Swapping side chains on a minibinder for an Agrobacterium vitis protein

The target is the Excalibur calcium-binding domain-containing protein of Agrobacterium vitis, possibly just one domain of it: MALYFTALTMLPLVSCANVPASEHITAANMVETIPTETLWSMLSAASSDFEMRPVEAELVSRGSMVNGTEYVGRRTASSVGTRMFARAPNQPSGLNCSNFASPAAAQRYFLLAGGPTRDVDGLDRDGDGFACEFGNVIRQNSLRFSANSSKRKTHAEVEPSGCYVGPRGGTYTITASGRKNYGGC

The starting design is a minibinder of 71 residues: MDIVDRAIELGERHPSNDKEYQKHFRYLLKYRDKYKKNGGIKGFTPKEEKELVSGLNFFIFMYMRMLRENQ

Modelled complex:
Amino acid sequence: MALYFTALTMLPLVSCANVPASEHITAANMVETIPTETLWSMLSAASSDFEMRPVEAELVSRGSMVNGTEYVGRRTASSVGTRMFARAPNQPSGLNCSNFASPAAAQRYFLLAGGPTRDVDGLDRDGDGFACEFGNVIRQNSLRFSANSSKRKTHAEVEPSGCYVGPRGGTYTITASGRKNYGGC
Amino acid sequence: MDIVDRAIELGERHPSNDKEYQKHFRYLLKYRDKYKKNGGIKGFTPKEEKELVSGLNFFIFMYMRMLRENQ
């Protein structure tokens, strides 16, 4: 009984990548055969980056970037550039990013090779789980669609208090002389 | 062989009395014939779609990890 529960008492905080490479490979293989409409529904229901990565890679490889209110990168863009996976400093490089026809092709290959847990070709050197330029694709698509959805939130934050949000996230009011006052919120 | 059939096959390789397993496996069985007839989720109500997709996500992404972590 005690040995049976040893895994339950250990938080896998050592690695955000507690998923074995074999499970990344299996997930990537299975999503390849799923119709696009079903992939969008699965993405909307996903609760983790492990679930979202293979689905988003497949959708982008098909040129499907938005479906209704859901879009590629809506929840995953915040991970771009964030180191989540350890990388060996002298890892040999195999295929390089120029060997792929598109960033989505690189990402699919990366997942099918066991990424992000494994990075056998050095395609994800910053360890954020996005091979080559795929992170940039995610971020750019998210910016495209989040700008439309964020307009209402920006207006609500400003209207009730006369507070504005500056480009660095600081809040301010506008004085009668037209100057910013960061102390007035 | 469609993705619902493949998810059912995964569940059958590692059957369980766990309540989450049983719930999600029943969703796959409930919608297997409709999904096959429709060639996907076209014609599903929002409730039907949510139930089926919950079953798909459970067996494709969550169940194998849960088995590994419980060993």

The site is mostly helical and lies between Pro20 and Val55 of the target. Binder helix 1 meets the region around target Met30, helix 2 and the following loop reach target Thr38, and helix 3 runs past target Ser41, Met42 and Glu23. All structures and outcomes here come from a structure prediction model, and none has been tested experimentally.

Each round makes a pair of swaps in the reference, meaning the best design so far. Swapped residues always belong to the binder.

Round 1 puts histidine in place of Leu56 and alanine in place of Ile60, and the variant is predicted to have much lower affinity. In the reference these helix 3 residues rest on target Met42 and Met30, respectively. The variant has no reliable pose, but a more polar ring and a shorter side chain plausibly cover the methionines less well.

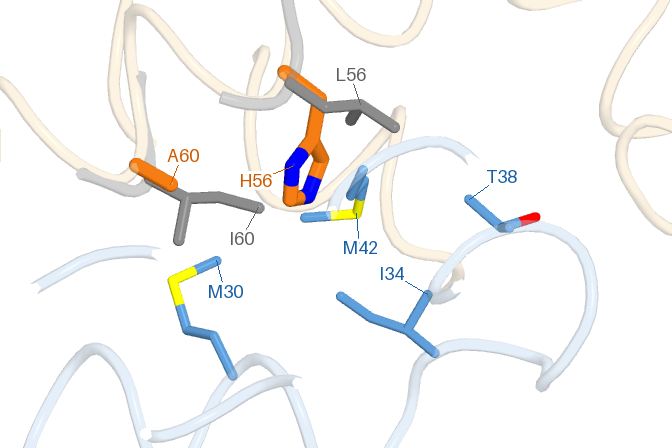
Histidine at 56 and alanine at 60, overlaid on the earlier pose near target Met30 and Met42, with old side chains gray, new ones orange and target residues blue. Here and below, any dashes link polar atoms that lie close in one sampled model; only those that persist from model to model count as bonds in the text.

Round 2 tries glycine in place of Glu49 and glutamine in place of Asn57. What this produces in the model is far weaker binding. Glu49 hydrogen-bonds to target Ser41, and Asn57 to the backbone of target Met42. The model cannot place the variant with confidence. Glycine may loosen helix 3, or the longer amide may miss its partner.

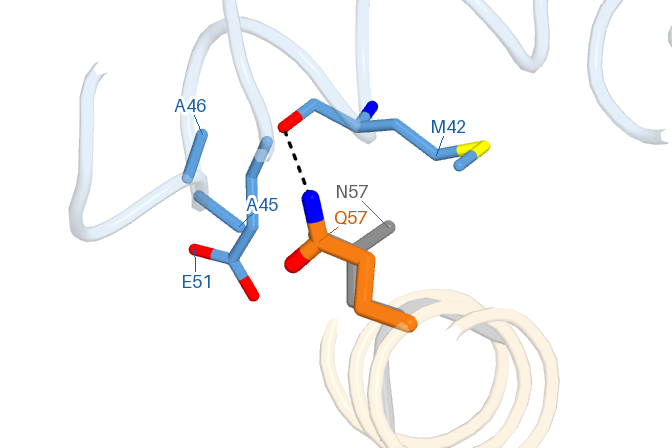
Glutamine in place of Asn57, with target Met42, Ala45, Ala46 and Glu51.

Round 3 has alanine in place of Arg6 and glycine in place of Asn70, and the prediction puts it far below the reference. Arg6, in helix 1, lies against target Met30 and hydrogen-bonds to Thr33, whereas alanine only grazes Met30. Position 70 makes no lasting contact in either form, so the arginine is the likelier loss, though it is not tested alone.

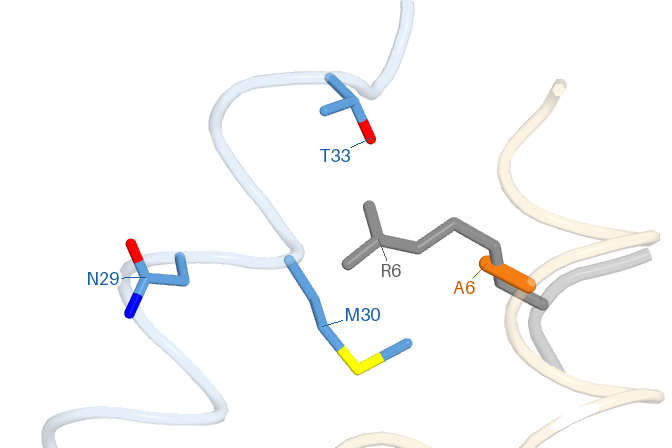
Alanine in place of Arg6, with target Asn29, Met30 and Thr33.

In round 4, with threonine in place of Leu56 and lysine in place of Arg65, the likely effect is that binding gets much weaker. No dependable pose emerges. Arg65 only brushes target Glu23, and lysine keeps its charge. Suspicion falls more on threonine, which suits a helix poorly and offers target Met42 less nonpolar surface than leucine.

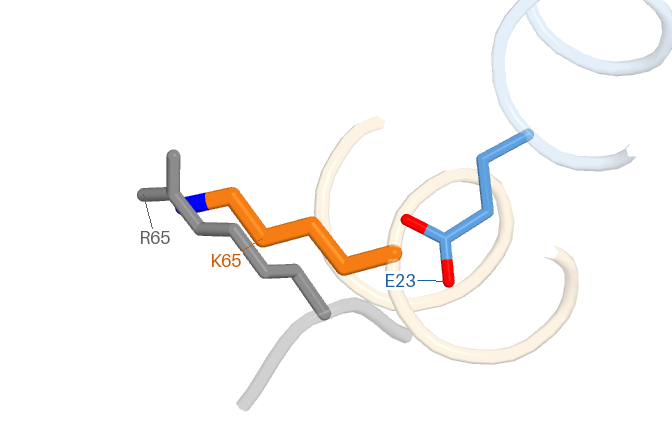
Lysine in place of Arg65, overlaid on the earlier pose near target Glu23.

Round 5 brings arginine in place of Phe61 and tyrosine in place of Arg68, after which the target is expected to be bound far worse. Phe61 sits among target Ala27, Met42, Phe50, Glu51 and Pro54, while Arg68 touches target Pro20 and forms a salt bridge with Glu23. The variant's pose is uncertain. Putting a charge in a largely nonpolar pocket and removing an ion pair could each be costly.

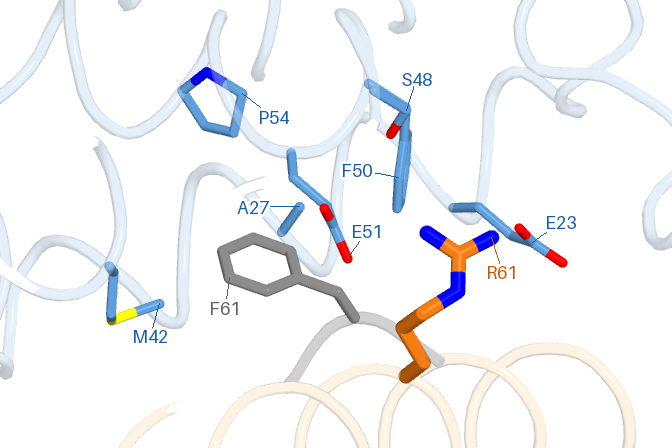
Arginine in place of Phe61, with target Ala27, Met42, Phe50, Glu51 and Pro54.

For round 6, glycine in place of Arg6 and valine in place of Glu49, the predicted change in binding is a large decrease. Glycine hardly reaches target Met30, and valine hardly reaches target Ser41. Both positions lose their hydrogen bonds, and both new residues are poorer helix formers, so the cause may be shared.

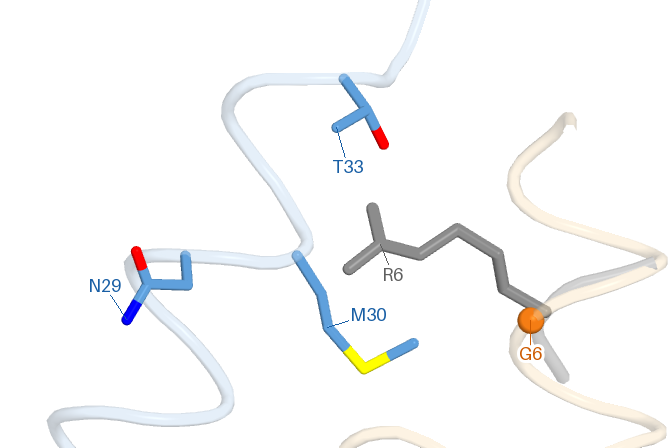
Glycine in place of Arg6, with target Asn29, Met30 and Thr33.

Round 7, with arginine in place of Tyr35 and lysine in place of Ile41, is modelled as strongly affinity-lowering. Tyr35, in helix 2, hydrogen-bonds to target Thr38, and the loop residue Ile41 leans on target Glu37 and Thr38. Positive charges might seem suited to a nearby glutamate, yet no credible pose results, leaving the cause open.

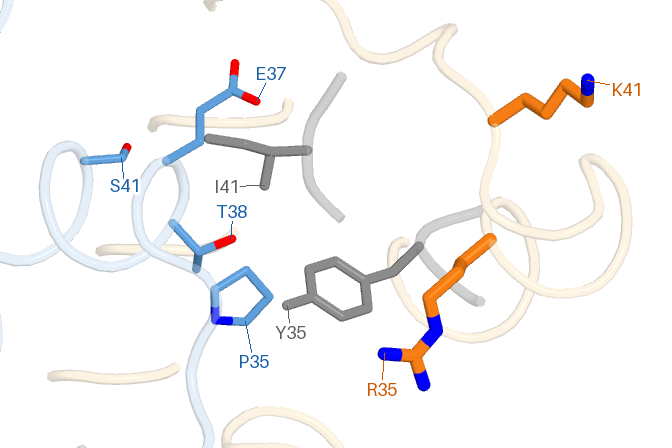
Arginine at 35 and lysine at 41, overlaid on the earlier pose near target Glu37 and Thr38.

Round 8 introduces tyrosine in place of Lys42 and asparagine in place of Phe61, which yields far weaker computed binding. The variant is not placed convincingly. Lys42, in the binder's loop, only skims target Glu37, whereas Phe61 is well enclosed. Together with round 5, this suggests that its pocket prefers a large nonpolar group to a polar one.

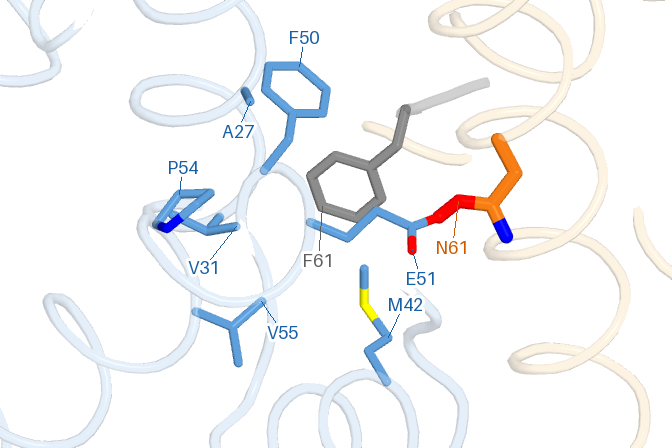
Asparagine in place of Phe61, with target Ala27, Met42, Phe50 and Pro54.

Round 9 uses asparagine in place of Asp18 and serine in place of Tyr35. The prediction ranks it above the reference, so both swaps carry forward. Neither new residue holds a steady contact, and the tyrosine's hydrogen bond to target Thr38 disappears, as does the bond from Asn57 to the target Met42 backbone. Binder Arg6, however, gains hydrogen bonds to target Asn29 and to the backbones of Asn29 and Met30. The benefit may be indirect, through better seating of helix 1, and neither swap can be singled out.

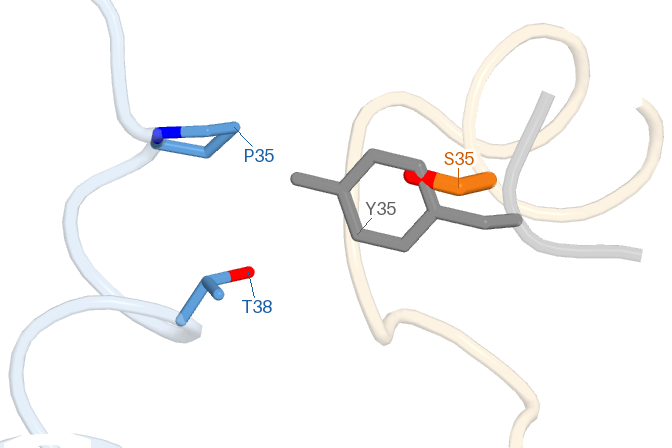
Serine in place of Tyr35, with target Pro35 and Thr38.

With valine in place of Ile41 and glutamate in place of Arg65, round 10 is likely to bind much more weakly. The pose shifts. Valine meets target Pro35 rather than Glu37 and Thr38, and the glutamate lands on target Pro167, outside the site. Arg6 loses some of its new hydrogen bonds, and Asn57 leaves target Met42. Repulsion from target Glu23 could contribute, as could the shorter loop side chain.

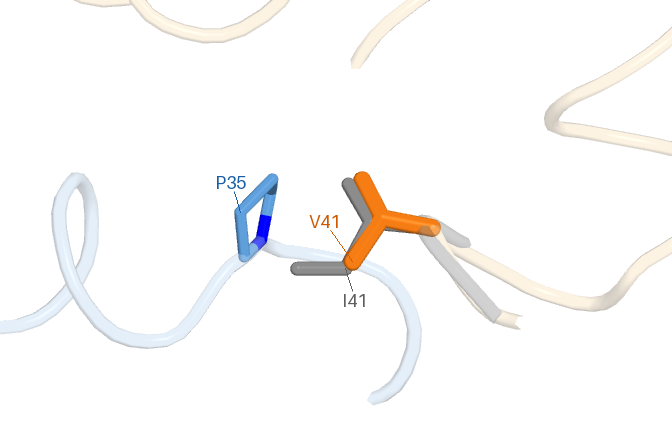
Valine in place of Ile41 near target Pro35, with the old binder overlaid on the new pose.

Round 11 sets methionine in place of Asn57 and proline in place of Met64. The target is now expected to be bound better, and this variant becomes the reference. Where asparagine touched only target Met42, the longer, nonpolar methionine also reaches Ala46 and Glu51. Proline keeps the contact with target Glu23, although it usually strains a helix. Arg6 adds packing against target Thr33, while Leu56 leaves target Met42 and Ile41 loses a backbone hydrogen bond to target Thr38. The methionine's wider coverage is a plausible explanation, but proline may also contribute.

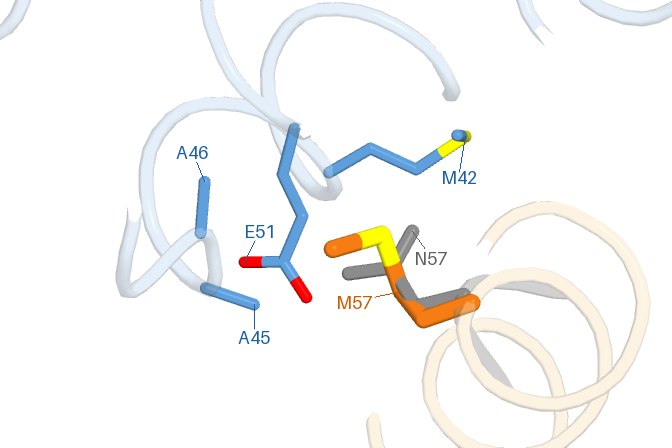
Methionine in place of Asn57, with target Met42, Ala45, Ala46 and Glu51.

For round 12, phenylalanine in place of Arg6 and lysine in place of Ile41, the computed change in affinity is a steep drop. The ring still lies on target Met30 but cannot supply arginine's hydrogen bonds. Lysine forms a salt bridge with target Glu37 and gives up the packing on Thr38. Glu49 also parts from target Ser41, and Phe61 from target Met42. A new ion pair does not guarantee a better interface.

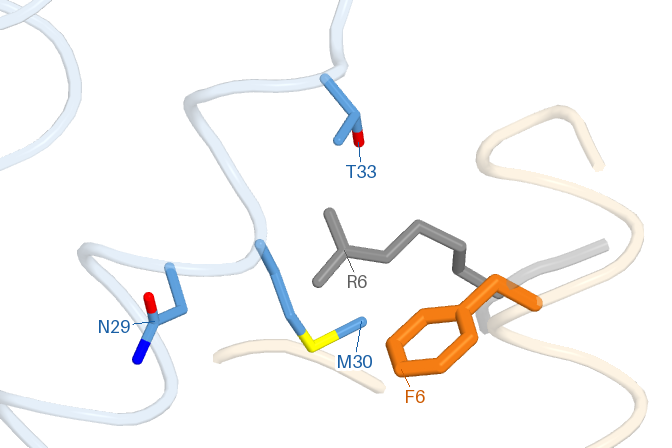
Phenylalanine in place of Arg6, with target Asn29, Met30 and Thr33.

Round 13, with leucine in place of Ala7 and threonine in place of Ile41, is predicted to roughly preserve affinity, and the reference stays. Leucine settles against target Met30, which alanine scarcely reached. Threonine drops the contact with target Glu37 but packs against Thr38 and hydrogen-bonds to it through side chain and backbone. Arg6 loses its bonds to the target backbone and its packing on Thr33, so gains and losses may cancel.

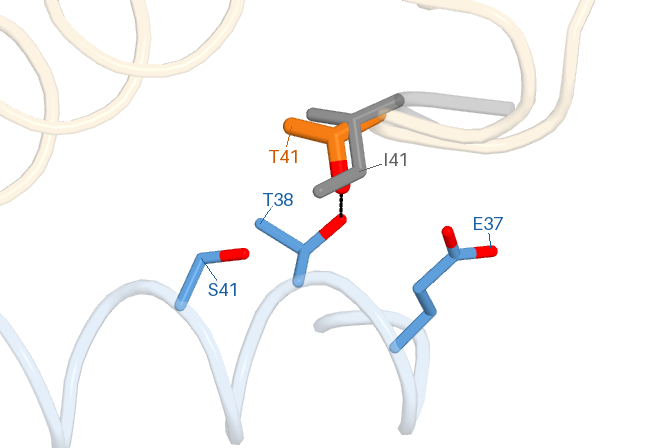
Threonine in place of Ile41, with target Glu37, Thr38 and Ser41.

Round 14 tests histidine in place of Ile3 and tyrosine in place of Ala7, and the modelled result is weaker binding. Histidine touches target Pro35 instead of Met30 and Ile34. Tyrosine lies on target Met30 and hydrogen-bonds to its backbone, while Arg6 loses the same contacts as in round 13. New contacts from Met57 to target Ala45 and from Arg65 to target Glu23 do not compensate. Losing the nonpolar cover on target Ile34 may be what tips the balance.

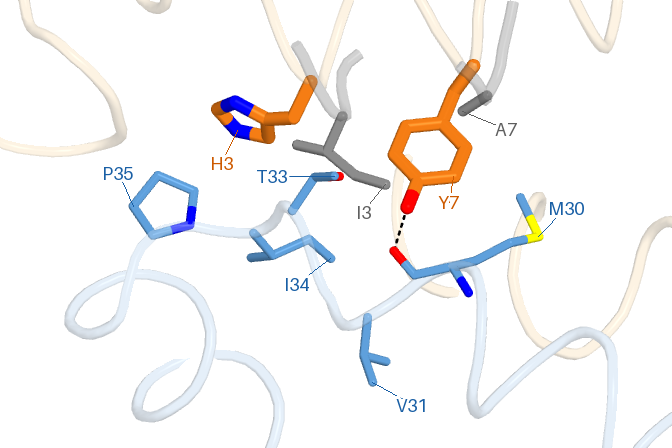
Histidine at 3 and tyrosine at 7, with target Met30, Ile34 and Pro35.

Round 15 has tyrosine in place of both Arg6 and Glu49, and the prediction places it far beneath the reference. No trustworthy pose is found. A rigid phenol probably cannot reproduce arginine's bonds around target Asn29 and Thr33, and the ring facing target Ser41 may add a problem of its own.

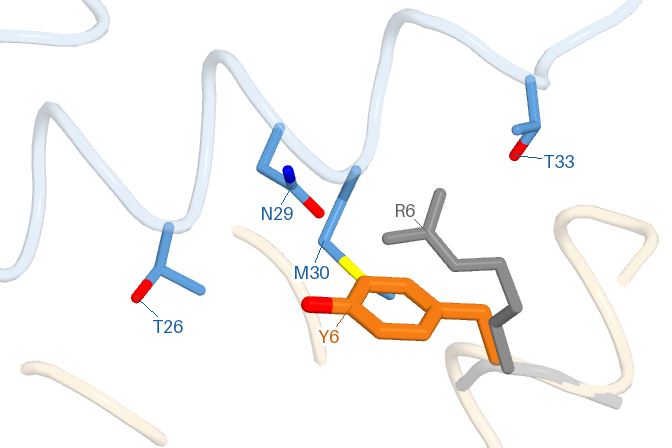
Tyrosine in place of Arg6, overlaid on the earlier pose near target Asn29, Met30 and Thr33.

In round 16, with tyrosine in place of Arg6 and threonine in place of Ile41, binding most likely becomes far weaker. Threonine engages target Thr38 as it did in round 13. Tyrosine keeps only the packing on target Met30, and Phe61 loses touch with target Met42. Since threonine was tolerated earlier, albeit alongside Leu7, the evidence points toward the missing arginine.

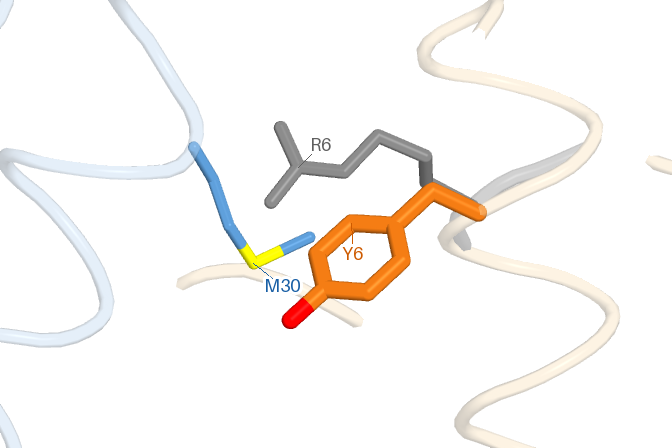
Tyrosine in place of Arg6 near target Met30, with the old binder overlaid on the new pose.

After round 17, valine in place of Ile3 and arginine in place of Glu49, the target is predicted to be bound about as well as before, and the reference is kept. Valine retains target Ile34 but not Met30, and Arg6 loses its bond to the Met30 backbone. Arg49 makes no stable contact, so the hydrogen bond to target Ser41 appears dispensable. The earlier variants at 49 may have suffered from their companion swaps or from a less stable helix.

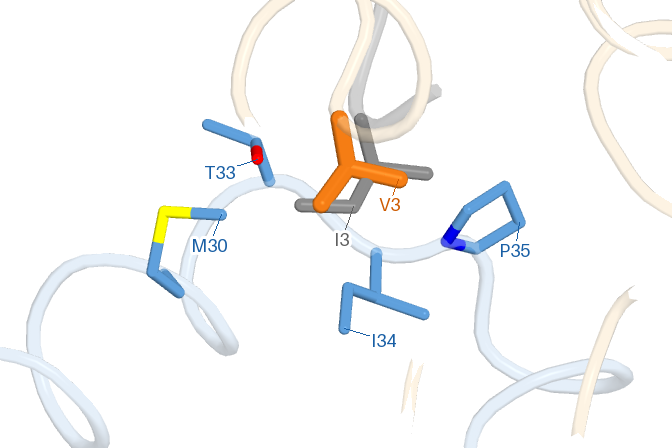
Valine in place of Ile3, with target Met30, Thr33, Ile34 and Pro35.

For round 18, isoleucine in place of Lys42 and glutamate in place of Val53, the expected change in binding is a large decrease. The model settles on no clear pose. Val53 sits against target Ser41 and Met42, where burying a carboxylate would probably be costly. Lys42 has little contact, but both variants that replace it fare badly, so that swap cannot be dismissed.

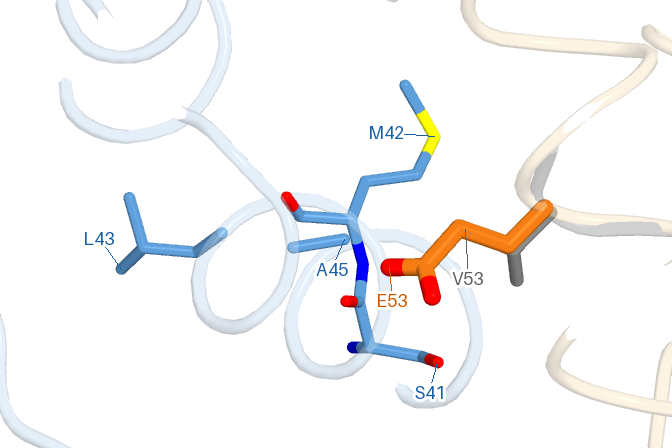
Glutamate in place of Val53, overlaid on the earlier pose near target Ser41 and Met42.

The best design overall comes from round 11 and carries Asn18, Ser35, Met57 and Pro64. It ranks far above the start in predicted binding, with a confidently modelled interface: MDIVDRAIELGERHPSNNKEYQKHFRYLLKYRDKSKKNGGIKGFTPKEEKELVSGLMFFIFMYPRMLRENQ

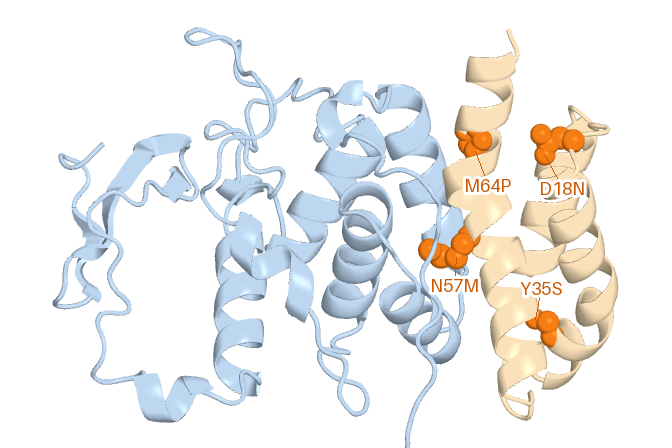
The final complex, with the target pale blue, the binder pale orange and side chains that differ from the start as orange spheres.

The predictions favor nonpolar cover over the target's two interface methionines. On binder helix 3, that means a small hydrophobic residue at 53 and methionine at 57 against target Met42, isoleucine at 60 against target Ala27 and Met30, and phenylalanine at 61 in the pocket by target Phe50 and Pro54. On helix 1, isoleucine or valine at 3 covers target Ile34, and position 6 favors arginine, which packs on target Met30 while hydrogen-bonding to Asn29 and Thr33. Isoleucine or threonine at 41 suits target Thr38, and Arg68 pairs with target Glu23.

Because the swaps come in pairs, these preferences are inferences. The hydrogen bonds from binder positions 35 and 49 look optional. The predictions argue against small or aromatic residues at 6, polar or charged ones at 53, 56 and 61, lysine at 41, and an acid at 65 near target Glu23.